Biochemist: The target is an HPr domain-containing protein from Salipaludibacillus neizhouensis: MEVESMPHKSVFYLQEAFNSQKIIEFVTMTSKFSSDVYIQVGNNSYNSKAILGVVNLILTLKKGEKFTVSVNGEDAEYAEVEIKEFFAGLKSPHSTNKVLFKSR

The starting design is a 70-residue minibinder: SREEMERSLEELHELMLEQADYIARETARALRRAGVSDRRARRIARRVRRDLYALAAYLVRRFREIEEAQ

Predicted structure:
Amino acid sequence: MEVESMPHKSVFYLQEAFNSQKIIEFVTMTSKFSSDVYIQVGNNSYNSKAILGVVNLILTLKKGEKFTVSVNGEDAEYAEVEIKEFFAGLKSPHSTNKVLFKSR
Amino acid sequence: SREEMERSLEELHELMLEQADYIARETARALRRAGVSDRRARRIARRVRRDLYALAAYLVRRFREIEEAQ
């Protein structure tokens, strides 16, 4: 399929460290999408479906650090919604004011 | 709970080992496609798997330390 759709990109700021359960949930979720899902931090790009890379990424992210999630594929709109909800559900009660795309 | 944390850490470890196994198999496959003998490809893949197993164990220990500090 050679139709070039615009990649879906969402910007997030790390509010709270992932624990091991959240990493498993995240990779399990992204593995179900047909879309490619990549996380960019600075000049580095990580495949969100690869558990070893994600674990390494999470150990190196700092609180408040910006990361971009890009989604490209047939189910990209669905995947983007699920990813945004996943990060919204990660909210600690004190950190939800950093959701970029809407007031909540 | 501590029991849930320990289950999650074990599951994370298992998932990382499964990926390590996959990477090792794909390494051997890629080497054979590049003309490396089967014996040498398997030897390299075993080293790759061993190194990734060590990495997985390290990462689990780091996460255990972080989560226990909460």

How does it sit?

Structural biologist: Two binder helices cover a largely helical patch. From the first, Leu12, Leu15 and Met16 together cover the target's Ile24, Ile51, Leu52 and Val55, while Gln19 hydrogen-bonds to the target backbone. From the second, Phe63 lies against the target's Ile23 and its neighbours, and Glu67 hydrogen-bonds to the target's Ser20. Every structure and binding outcome here is computed, not measured.

Biochemist: The binder's Glu11 rests against the target's Ile24. Does Glu11Asp improve affinity?

Structural biologist: No, predicted affinity is about equal. The shorter aspartate only grazes Ile24, suggesting that this contact contributes little. The starting design remains the baseline, the best so far against which each step is judged.

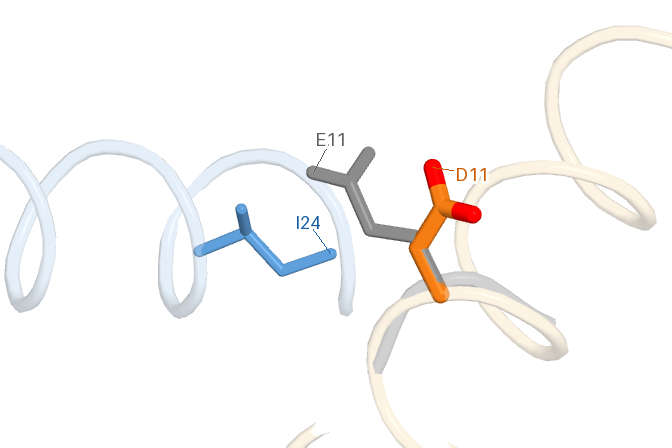
Glu11Asp beside the target's Ile24, with the old side chain gray, the new one orange and target residues blue. Only one of the repeated predictions is pictured each time, with dashes for its possible hydrogen bonds; some don't hold up in repeat predictions, and the text doesn't count them.

Biochemist: Leu9 touches the target's Ser20, and Glu11 its Ile24. What is the consequence of Leu9Ala with Glu11Trp?

Structural biologist: Greatly reduced predicted binding, with no reliable pose, so both are dropped. Alanine may give up useful packing, or tryptophan may crowd the edge of the interface.

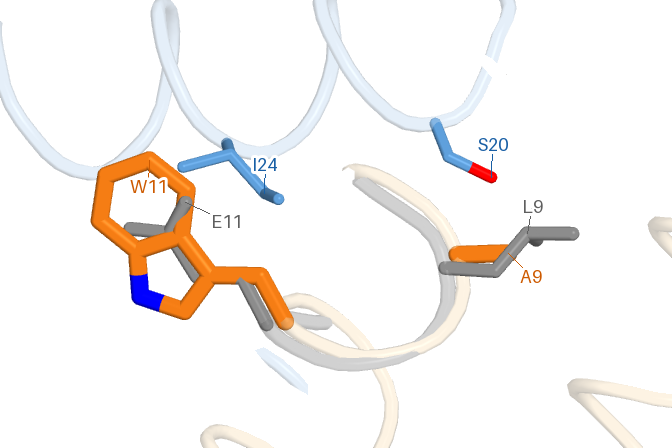
Leu9Ala and Glu11Trp with the target's Ser20 and Ile24.

Biochemist: The binder's Leu55 just brushes the target's Leu52. Does Leu55Tyr hurt binding?

Structural biologist: No, it is predicted to help, and it joins the baseline. Tyrosine hydrogen-bonds to the target's Asn56. Its length and polar tip probably let it reach a partner that leucine cannot use.

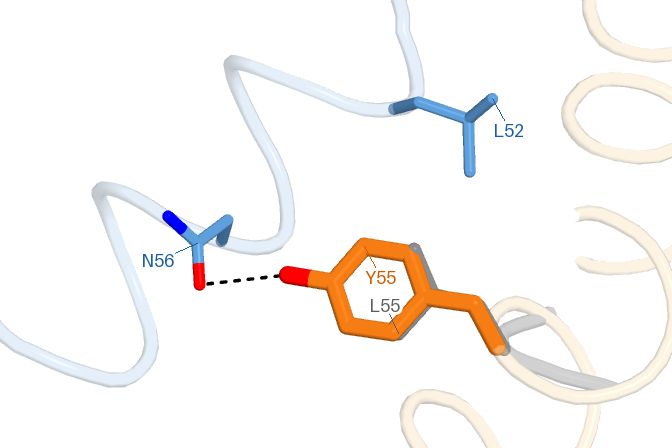
Leu55Tyr with the target's Leu52 and Asn56.

Biochemist: Leu12 nestles among the target's Ser20, Ile23, Ile24, Ile51 and Val55. Does Leu12Lys bind more tightly than the baseline?

Structural biologist: No, predicted affinity is far poorer, and no dependable pose emerges. Burying a charge among those mostly hydrophobic side chains would shed its water with little in return. Leucine stays.

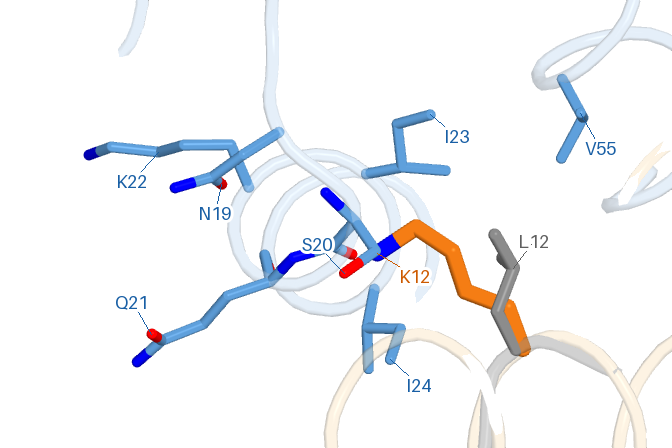
Leu12Lys overlaid on the baseline pose, near the target's Ser20, Ile23, Ile24 and Val55.

Biochemist: Met5 grazes the target's Ser20, and Asp51 has no consistent target contact. What do Met5Arg and Asp51Phe do together?

Structural biologist: They enhance predicted binding, and both are carried forward. Yet Arg5 still only grazes Ser20, and Phe51 finds no regular partner on the target. The contacts don't explain the gain, and neither change can be credited alone.

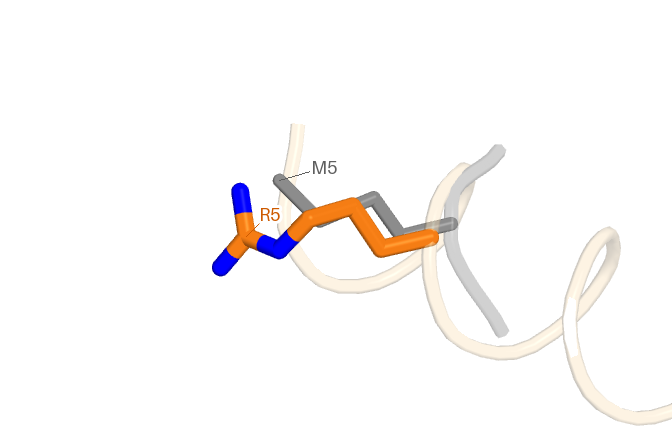
Met5Arg, with no target residue close enough to be drawn.

Biochemist: Leu15 lies against the target's Ile24 and Ile51, and the binder's Leu52 skims the target's Leu52. Is Leu15Phe with Leu52Ile harmful?

Structural biologist: Yes, predicted binding suffers greatly, so neither is kept. Phe15 touches the same two isoleucines, and Ile52 makes fuller contact with the target's Leu52, so the contacts show no clear cause. The ring may fit awkwardly, or the beta-branched isoleucine may disturb its helix.

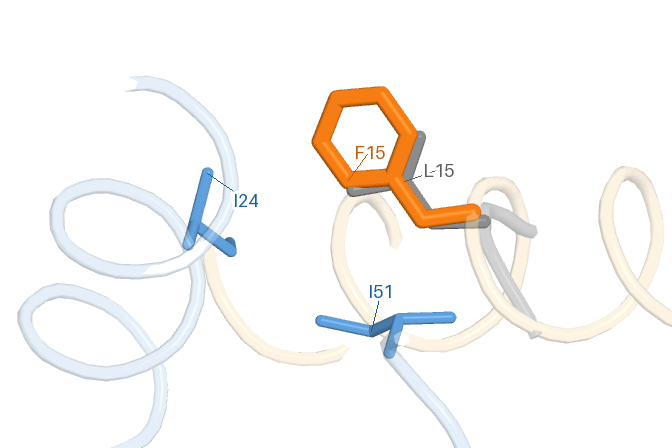
Leu15Phe with the target's Ile24 and Ile51.

Biochemist: Ile66 lightly touches the target's Leu59. Does Ile66Ala raise affinity?

Structural biologist: No, computed affinity is about the same, and the baseline stands. Alanine also skims that leucine, while the binder's Leu9 loses touch with the target's Ser20. Neither that contact nor the bulk at position 66 seems to matter much.

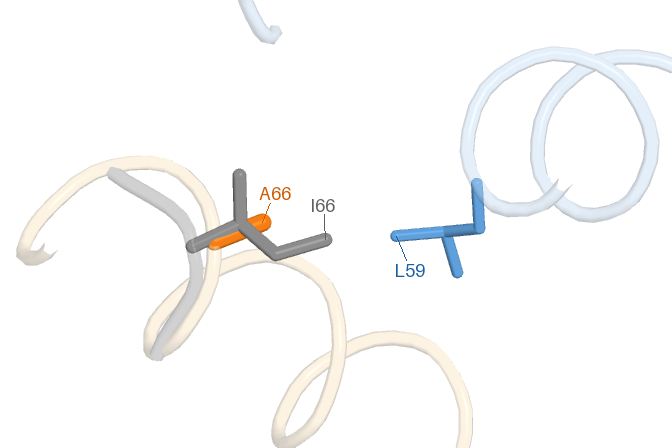
Ile66Ala beside the target's Leu59.

Biochemist: Back to Leu15, against the target's Ile24 and Ile51. How would you summarise Leu15Tyr alone?

Structural biologist: Reduced binding in the prediction, so leucine remains. Tyrosine keeps Ile51 but trades Ile24 for the target's Val27. Together with the phenylalanine pair, this suggests that an aromatic ring suits the spot less well than an aliphatic chain.

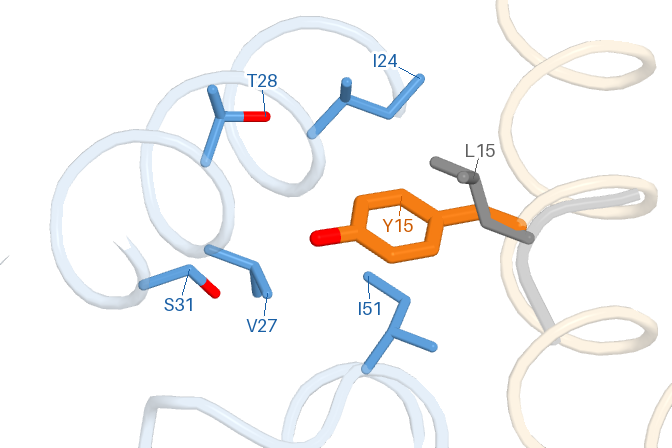
Leu15Tyr with the target's Ile24, Val27 and Ile51.

Biochemist: Leu12 sits in its hydrophobic cluster, and Glu67 hydrogen-bonds to the backbone of the target's Ser20. Do Leu12Thr and Glu67His weaken binding?

Structural biologist: Yes, severely in the prediction, with no trustworthy pose, and both are discarded. Threonine is probably too short and polar to replace leucine, and histidine may lose the hydrogen bond. Their shares can't be separated.

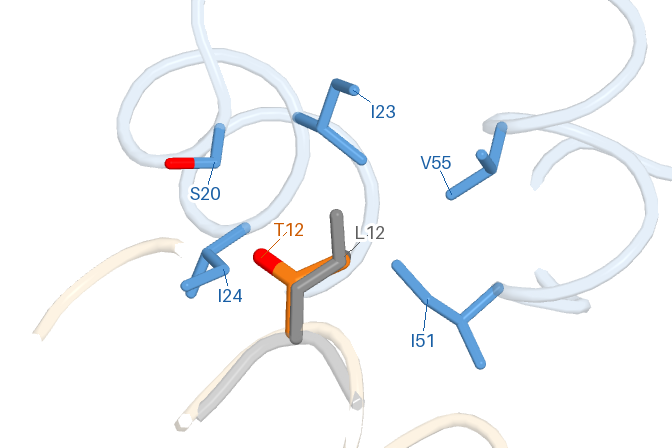
Leu12Thr with the target's Ser20, Ile23, Ile24, Ile51 and Val55.

Biochemist: Gln19 touches the target's Ala50, Ile51 and Leu52, hydrogen-bonding to the backbone of the last two. Tyr55 bonds to the target's Asn56. Does Gln19His with Tyr55Phe give better affinity?

Structural biologist: No, predicted affinity is poorer, so the baseline holds. Histidine keeps the packing and the bond to Leu52, but loses the bond to Ile51. Phenylalanine touches Asn56 but has no hydroxyl to bond with it. Either missing bond could account for the decline.

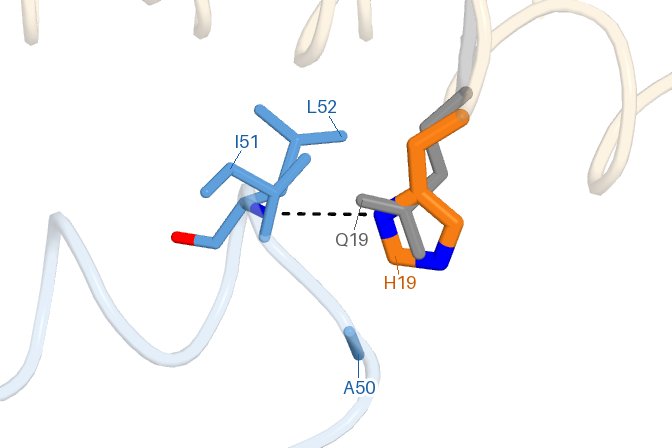
Gln19His with the target's Ala50, Ile51 and Leu52.

Biochemist: Arg62 leans on the target's Leu59, and Leu12 on the cluster around the target's Ile23 and Val55. What follows from Leu12Asn with Arg62Phe?

Structural biologist: A large drop in predicted binding and no credible pose, so neither stays. Asparagine's amide would probably lack partners in that oily pocket, though Phe62 may contribute too.

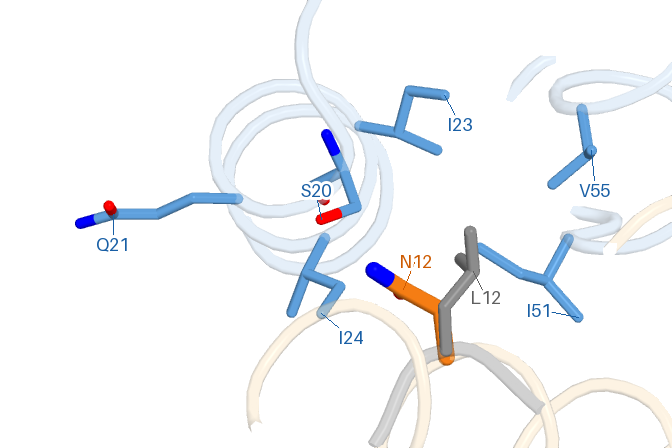
Leu12Asn overlaid on the baseline pose, near the target's Ile23, Ile24, Ile51 and Val55.

Biochemist: With Leu12 still against those target isoleucines and Val55, does Leu12Arg alone do any damage?

Structural biologist: Yes, predicted binding is far weaker, again without a settled pose, and leucine is retained. Lysine, threonine, asparagine and arginine differ in size but all bring polar groups, which this pocket apparently tolerates poorly.

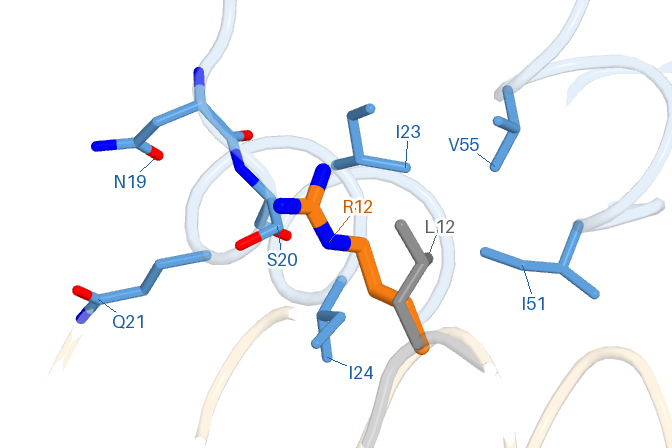
Leu12Arg overlaid on the baseline pose, near the target's Ser20, Ile23, Ile24, Ile51 and Val55.

Biochemist: Leu9 touches the target's Ser20, and Phe63 its Asn19, Ser20, Ile23, Ile58 and Leu59. Does Leu9Thr with Phe63Met improve on the baseline?

Structural biologist: Yes, predicted affinity is better, and both are adopted. Thr9 hydrogen-bonds to Ser20. Met63 keeps the target's Asn19, Ile23 and Leu59, leaves Ser20 and Ile58, and picks up its Val55. The new bond could help, as could a flexible chain moulding to the surface better than a ring.

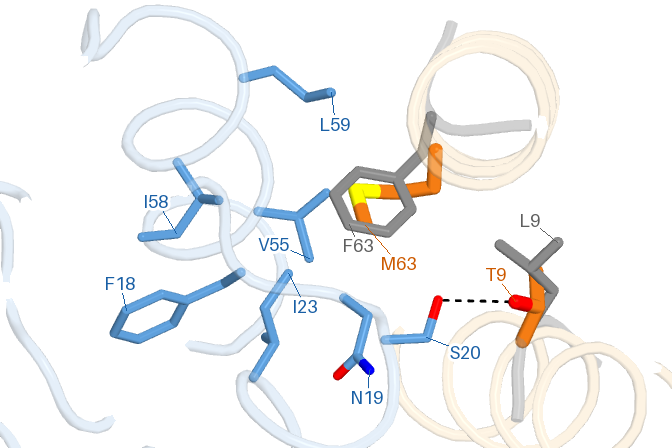
Leu9Thr and Phe63Met with the target's Asn19, Ser20, Ile23, Val55, Ile58 and Leu59.

Biochemist: Tyr55 bonds to the target's Asn56, and Arg62 rests on its Leu59. What is the effect of Tyr55Asn with Arg62Val?

Structural biologist: Predicted binding falls sharply, the pose becomes uncertain, and both are dropped. Asparagine can hydrogen-bond but may not reach Asn56, while valine lacks arginine's long stem for packing. Either could be responsible.

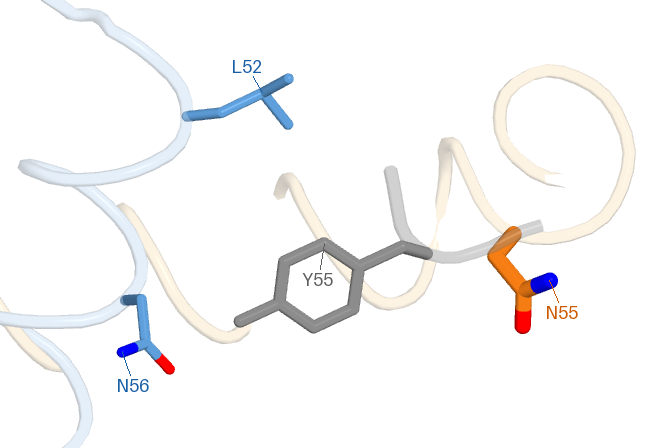
Tyr55Asn overlaid on the baseline pose, with the target's Leu52 and Asn56.

Biochemist: Thr9 hydrogen-bonds to the target's Ser20. Does reverting it, Thr9Leu, hurt?

Structural biologist: No, predicted binding is essentially unchanged, and threonine stays. Leucine simply rests against Ser20 again. The hydrogen bond therefore looks dispensable, which points to Phe63Met as the main source of that pair's gain.

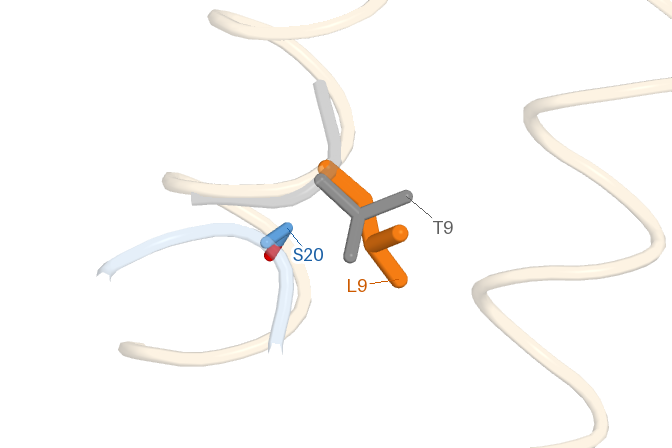
Thr9Leu beside the target's Ser20.

Biochemist: Leu15 now touches just the target's Ile24, and the binder's Leu59 meets the target's Val55 and Leu59. Does Leu15Met with Leu59Ser strengthen binding?

Structural biologist: No, expected affinity is about equal, so the baseline is unchanged. Met15 reaches both Ile24 and Ile51, and the binder's Leu52 settles against the target's Leu52. Ser59 only skims leucine's former partners. Met63 loses the target's Val55 and Leu59, and Ile66 loses that leucine too. Gains and losses may cancel.

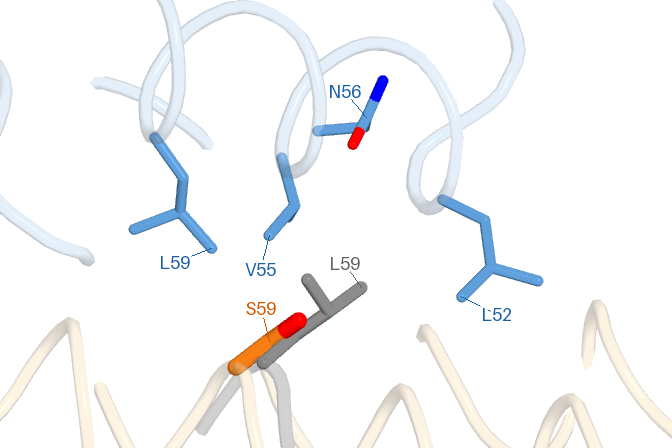
Leu59Ser with the target's Leu52, Val55, Asn56 and Leu59.

Biochemist: Which design is best overall?

Structural biologist: The one carrying Met5Arg, Leu9Thr, Asp51Phe, Leu55Tyr and Phe63Met. It is predicted to bind far better than the start, with a confidently modelled interface.

Its sequence is: SREERERSTEELHELMLEQADYIARETARALRRAGVSDRRARRIARRVRRFLYAYAAYLVRRMREIEEAQ

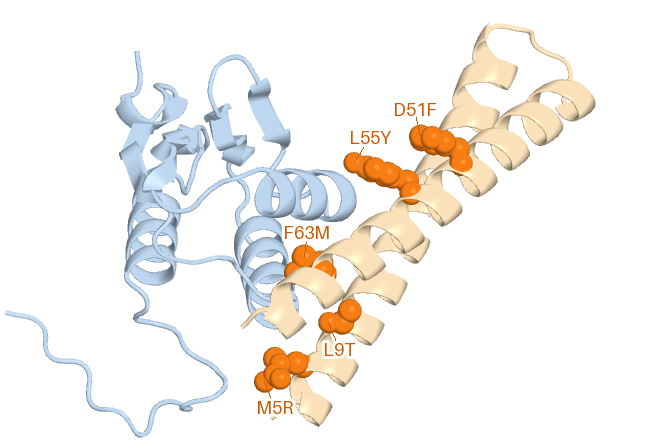
The final complex, with the target pale blue, the binder pale orange and side chains that differ from the start as orange spheres.

Biochemist: What does this target want from a binder?

Structural biologist: The predictions favor a hydrophobic centre flanked by hydrogen bonds. Binder position 12 wants leucine against the target's Ile23, Ile24, Ile51 and Val55, though no other nonpolar residue is tested there. Position 15 suits leucine and perhaps methionine, and position 63 appears to prefer methionine to phenylalanine. Met16 also covers the patch but is never varied.

Around that centre, they favor tyrosine at binder position 55, reaching the target's Asn56. Gln19 and Glu67, which bond to the target backbone, and Arg62 seem worth keeping, although each is replaced only in a pair. Arg5 and Phe51 help together for reasons that remain unclear. There is some latitude for leucine or threonine at 9, aspartate at 11 and alanine at 66.

Above all, the predictions argue against polar or charged side chains at binder position 12, and then against aromatic rings at 15 and changes that strip away hydrogen bonds at 19 and 55.